# Editing a nanobody against a PC4 domain protein

The target is the transcriptional coactivator p15 (PC4) C-terminal domain-containing protein from Eubacteriales.

Target sequence: MADFKNKAAKMGGQSFVVDIKCKQNHTWQGNVTWVEQKKTLPFRSALELLKLMDSAMEAMAPEEEKPEDWQ

Starting nanobody, numbered sequentially rather than by an antibody scheme: QVQLVESGGGSVQAGGSLRLSCAASGSTSSIKNMAWFRQAPGKGREGVAVIGDLTLYADAVKGRFTISQDNAKNTLYLQMNSLKPEDTAMYYCAATTSRNLFSALSDPGLYDYWGQGTQVTVSS

Computed backbone of the complex, before any changes:
Amino acid sequence: MADFKNKAAKMGGQSFVVDIKCKQNHTWQGNVTWVEQKKTLPFRSALELLKLMDSAMEAMAPEEEKPEDWQ
Amino acid sequence: QVQLVESGGGSVQAGGSLRLSCAASGSTSSIKNMAWFRQAPGKGREGVAVIGDLTLYADAVKGRFTISQDNAKNTLYLQMNSLKPEDTAMYYCAATTSRNLFSALSDPGLYDYWGQGTQVTVSS
């Protein structure tokens, strides 16, 4: 219980700024910035955008928190 | 420990192709991302390609290089086509336990394990 609240408050969640530059061939393209780490990557599809954000969330999750506490 | 051994480097004319291999051994189950980096003389190491949950490429190699892996053989590959003189560098295989794709191309410090490198030389 305390670990969930403390970790959530400490991290404050993760924030992304998505700059969608254009839609070409029915796909979103642009840049995503992971605000807390100040890193920016391009994406060429909505699926790629989602995978990039998921990778950041997985990288920040403590090992014990991810499988046990979220279920 | 993880050990990485590169092979497949050499000399080639511009426009040619090479395929690099990286054999991984040891405690590989904890590895989340593998990558190729390169270092030209007098320059820092730069990310070339990453494979993990996504495949990422540096802008300079998109459309020319393809990273892949054979999980049954614990082997990482880099197919390099349409080679240019500016691709000349020492190429390194690297592996990390981090899932962080945002730093995977840009931060060599993310990687815990490195090979000794294989030289690629492209003449004009």

All structures and binding effects here are computed, not measured.

## L to Y at position 54

Following this CDR2 replacement, the complex shows impaired predicted binding. The binder's L54 rests against target residues E48, K51 and L52, all on one helix. With tyrosine, the model cannot place the nanobody reliably. The ring may fit poorly, but there are no dependable contacts to confirm that. L54 stays.

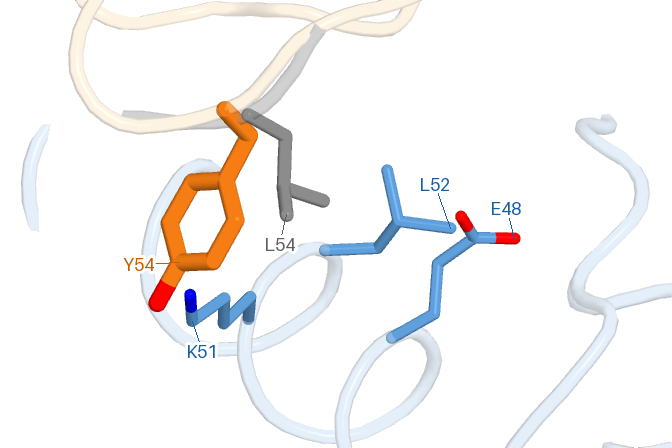
L to Y at position 54, overlaid on the earlier pose, with the old side chain gray, the new one orange and target E48, K51 and L52 blue. Only one of the repeated predictions is pictured each time, with dashes for its possible hydrogen bonds; the description keeps to bonds found in a majority of the models.

## F to S at position 102

In silico, this variant's affinity declines relative to the incumbent. F102, in CDR3, sits among the target's F16, V32, W34, K39, L41, L52 and A56, a mostly hydrophobic pocket between strands and helix. Serine yields no trustworthy pose, plausibly because a small polar group leaves that pocket empty. The variant is dropped.

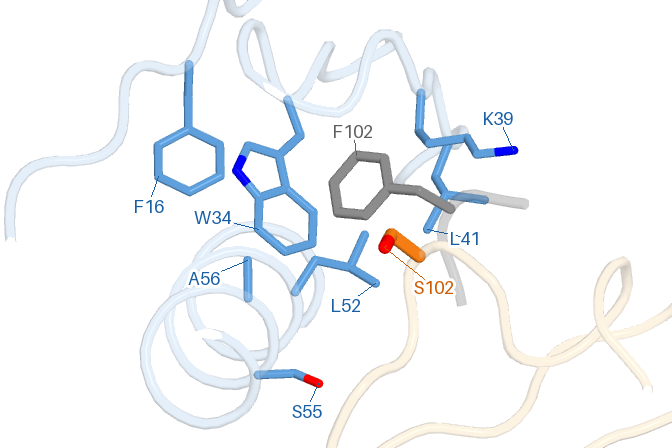
F to S at position 102, with target residues including F16, W34 and L52.

## L to K at position 101

Set against the incumbent, the lysine variant has inferior predicted binding. The binder's L101 lies against target L52 and S55, whereas K101 leaves the binding arrangement uncertain. The cost of putting a charge beside the target's leucine is a likely reason. The starting design remains the incumbent.

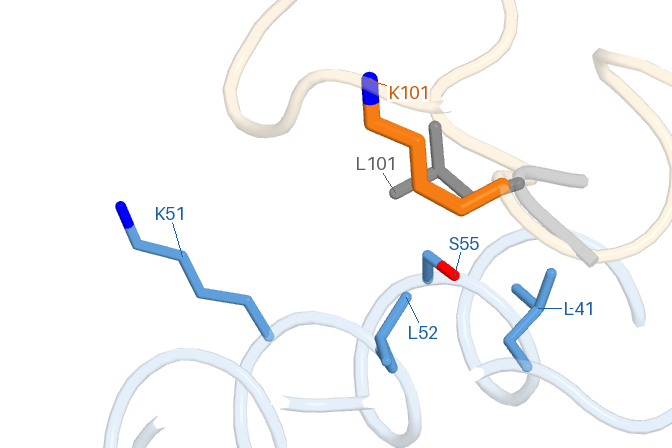
L to K at position 101, with target L41, K51, L52 and S55.

## F to W at position 102

With tryptophan here, the complex shows improved predicted binding. W102 keeps the pocket contacts of phenylalanine, extends to target T40 and S55, and hydrogen bonds to the backbone of target L52. The indole probably suits the site because it offers both more surface and an NH donor.

Hydrogen bonds also appear elsewhere: from the backbones of binder D53 and R99 to target K51 and S55 respectively, and from binder S103 to target K39. W102 is carried forward.

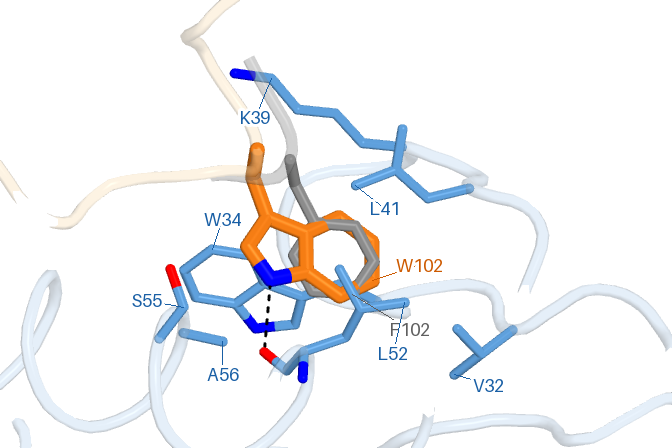
F to W at position 102, with target residues including W34, L52 and S55.

## L to V at position 56

Computed affinity falls with this replacement. The binder's L56 leans on target L41, which the shorter valine only grazes, and the backbone hydrogen bond from binder D53 to target K51 disappears. Both side chains are hydrophobic, so reach seems to matter. L56 stays.

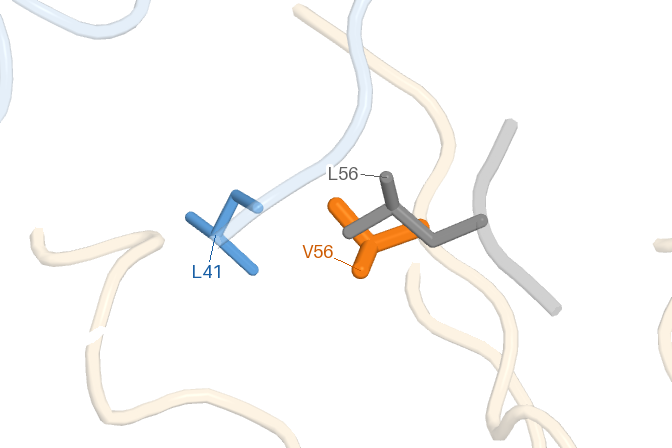
L to V at position 56, with target L41.

## W to V at position 102

Compared with the incumbent, this variant is predicted to bind far more weakly. Tryptophan spans the pocket and bonds to the target backbone, while valine gives no reliable pose. Hydrophobic character alone appears insufficient without a large ring to fill the space. W102 is retained.

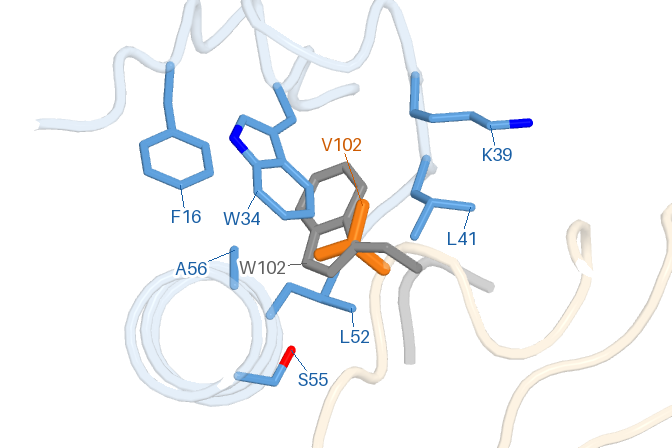
W to V at position 102, with target residues including F16, W34 and L41.

## L to E at position 54

Following the change to glutamate, modelled binding is severely impaired. Leucine covers target E48, K51 and L52, but the variant cannot be positioned with confidence. Although the target's K51 might offer a salt bridge, repulsion from its E48 and the loss of nonpolar packing could outweigh it. The incumbent stands.

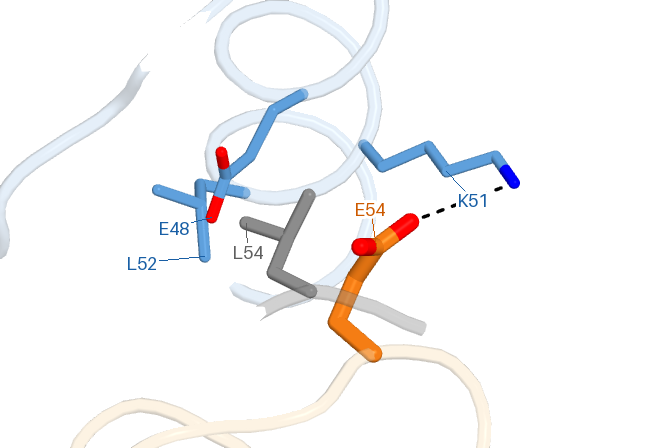
L to E at position 54, with target E48, K51 and L52.

## L to Y at position 101

In silico, this variant's affinity improves over the incumbent. Like leucine, Y101 touches target L52 and hydrogen bonds through its backbone to target S55. It gives up packing against S55, however, and binder D53 loses its bond to target K51. The contacts do not explain the gain, though a flat ring may sit better against the helix. Y101 is kept.

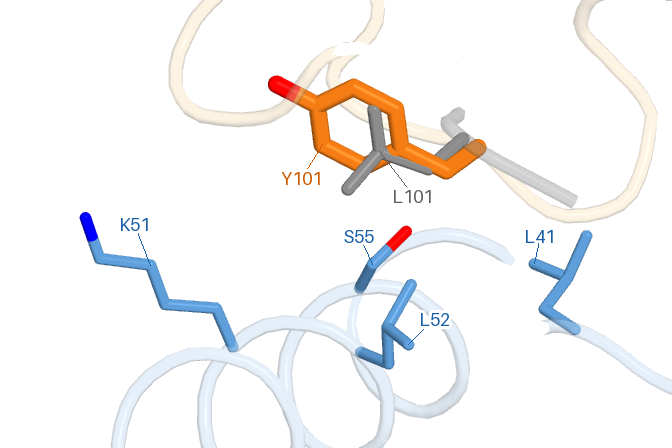
L to Y at position 101, with target L41, K51, L52 and S55.

## N to L at position 33

Against the incumbent, this CDR1 variant has superior predicted binding. Neither asparagine nor leucine touches the target consistently, while packing against target K51 shifts from binder L54 to D53. The benefit may be indirect, perhaps through support of the binding loops. L33 joins the incumbent.

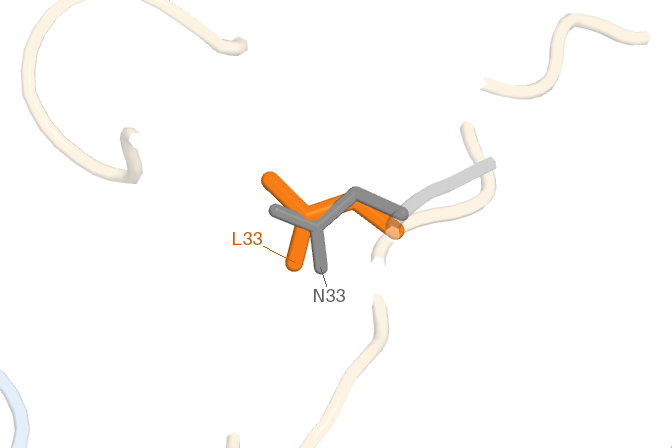
N to L at position 33, with no target residue near enough to draw.

## L to G at position 54, Y to M at 101 and S to K at 103

After these replacements, the complex shows greatly impaired predicted binding. Binder G54 loses target L52 and only brushes E48. M101 still meets target L52 but lacks the backbone bond to S55. K103 loses the hydrogen bond to target K39 and hardly reaches that residue, as might be expected of like charges.

Binder R99 and W102 also rearrange, gaining some contacts and losing others. No single replacement can be blamed, and all are discarded.

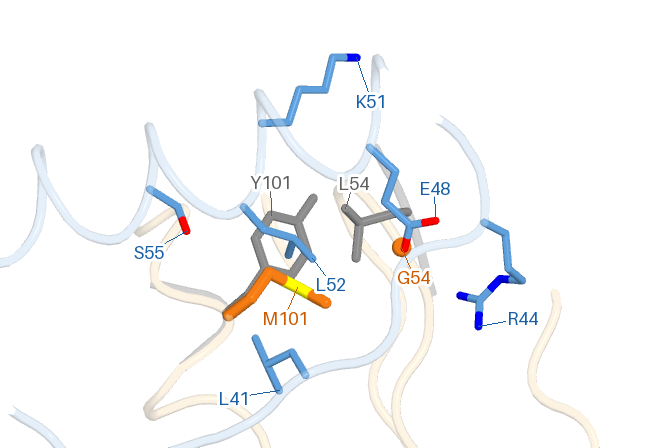
Y to M at position 101 and L to G at position 54, with target residues including E48, L52 and S55.

## T to I at position 28

The isoleucine variant's computed affinity is on par with the incumbent. Neither side chain makes lasting contact with the target, so the extra hydrophobic surface presumably has nothing to engage. T28 stays.

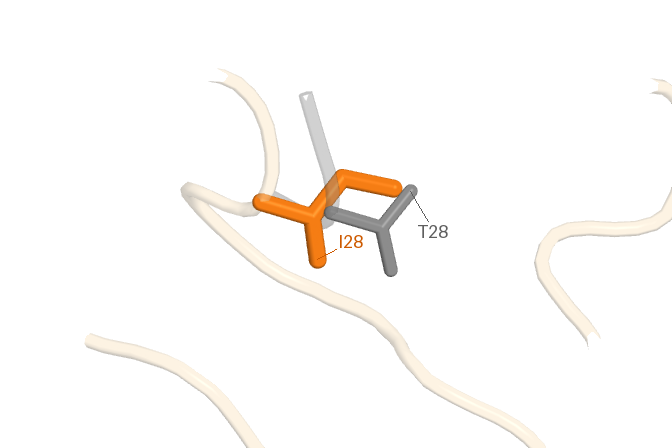
T to I at position 28, with no target residue within drawing range.

## S to A at position 98, R to Y at 99 and S to N at 103

Set against the incumbent, this variant is predicted to bind better. Binder Y99 trades arginine's salt bridges with target D54 and E58 for packing against D54, S55 and E58, keeping the backbone bond to S55. N103 hydrogen bonds to target K39 as serine does, and position 98 has no persistent target contact either way.

Binder D53 also regains its backbone bond to target K51. The gain belongs to the set as a whole, and all three replacements are carried forward.

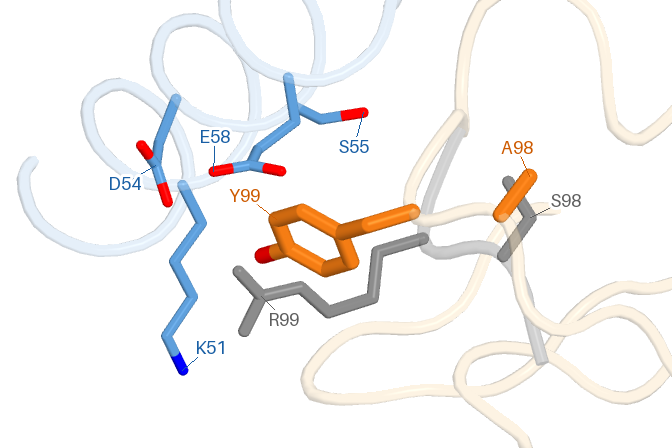
R to Y at position 99 and S to A at position 98, with target K51, D54, S55 and E58.

## D to E at position 53, L to H at 54 and Y to V at 101

Following these replacements, predicted binding is much weaker. Binder E53 swaps a backbone hydrogen bond to target K51 for a salt bridge. H54 keeps leucine's neighbours, and V101 keeps tyrosine's contacts while adding packing against target S55.

Elsewhere, binder T55 loses its backbone bond to target R44, and L56 leaves target P42. Binder Y99 lets go of target D54 but bonds to the backbone of K51. The contacts single out no culprit, and a new salt bridge evidently guarantees little. The set is dropped.

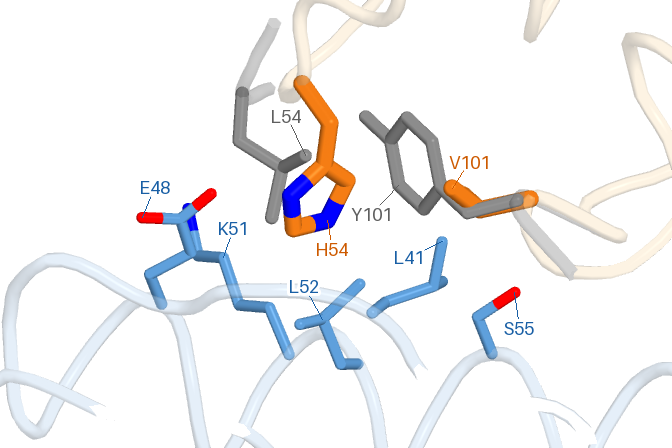
L to H at position 54 and Y to V at position 101, with target residues including E48, K51 and L52.

## Y to F at position 101

In silico, the phenylalanine variant's affinity is about level with the incumbent. F101 preserves both the contact with target L52 and the backbone bond to S55. This suggests that tyrosine's advantage over leucine comes from its ring, with little help from the hydroxyl. Y101 remains.

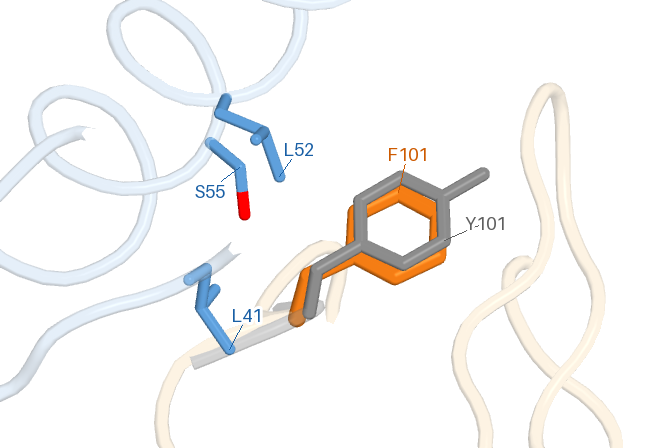
Y to F at position 101, with target L41, L52 and S55.

## W to F at position 102

Compared with the incumbent, this reversion has inferior predicted binding. F102 still occupies the pocket and picks up target F16, but loses V32, T40, S55 and the hydrogen bond to the L52 backbone. Contacts elsewhere shift in both directions. The result again points to tryptophan's size and NH donor, and W102 stays.

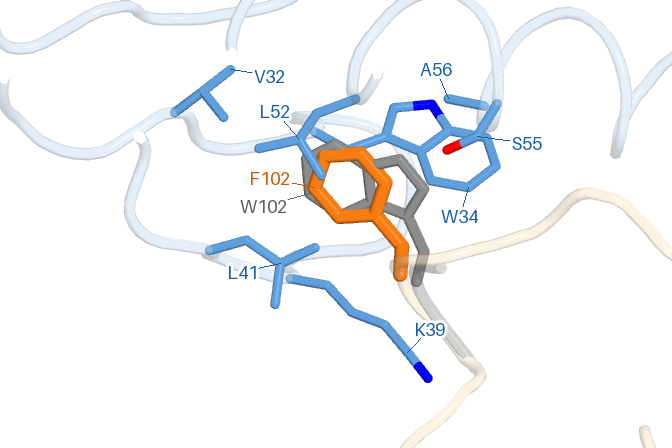
W to F at position 102, with target residues including V32, W34 and L52.

## Y to R at position 99

With arginine restored, the complex shows essentially unchanged predicted binding. Where tyrosine packs against target D54 and E58, R99 forms salt bridges. It also keeps the backbone bond to target S55 and adds a hydrogen bond to the backbone of K51.

The two chemistries seem to serve about equally, so the earlier joint gain may owe more to A98, N103 or both. The incumbent keeps Y99.

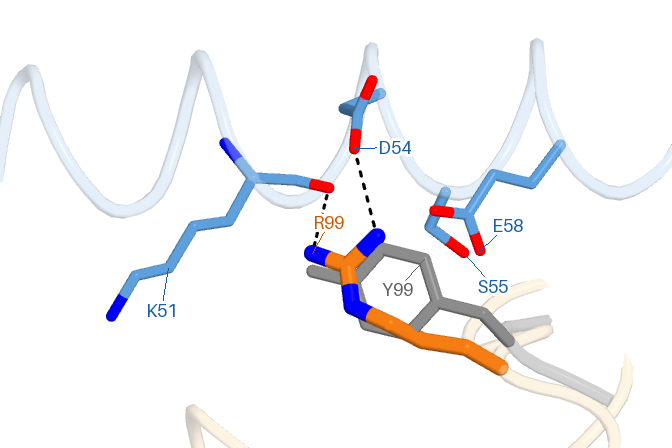
Y to R at position 99, with target K51, D54, S55 and E58.

## The resulting nanobody

The best design carries L33, A98, Y99, Y101, W102 and N103. It is predicted to bind far better than the start, and its interface is modelled with confidence.

Final sequence: QVQLVESGGGSVQAGGSLRLSCAASGSTSSIKLMAWFRQAPGKGREGVAVIGDLTLYADAVKGRFTISQDNAKNTLYLQMNSLKPEDTAMYYCAATTAYNYWNALSDPGLYDYWGQGTQVTVSS

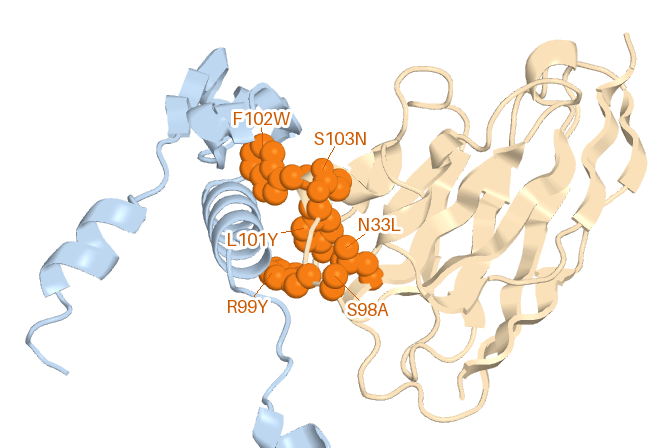
The whole final complex, with the target pale blue, the binder pale orange and side chains that differ from the start as orange spheres.

## What this target wants from a binder

Above all, the predictions favor tryptophan at binder position 102, filling the pocket between the target's strands and helix and bonding to the L52 backbone. Phenylalanine does less well, and serine and valine are best avoided. At 101, they favor an aromatic ring against target L52, either tyrosine or phenylalanine, and disfavor lysine.

In CDR2, the predictions favor leucine at 54 against the target helix, and leucine over the shorter valine at 56 to reach target L41. Tyrosine and glutamate at 54 each lower predicted binding. Glycine and histidine there appear only in losing combinations, so the case against them is weaker.

The polar edge seems more tolerant. Binder position 99 can meet the target's acidic D54 and E58 with either tyrosine or arginine. At 103, serine or asparagine supplies a hydrogen bond to target K39, which is absent in the combination containing lysine. Away from direct contact, the predictions also favor leucine over asparagine at 33.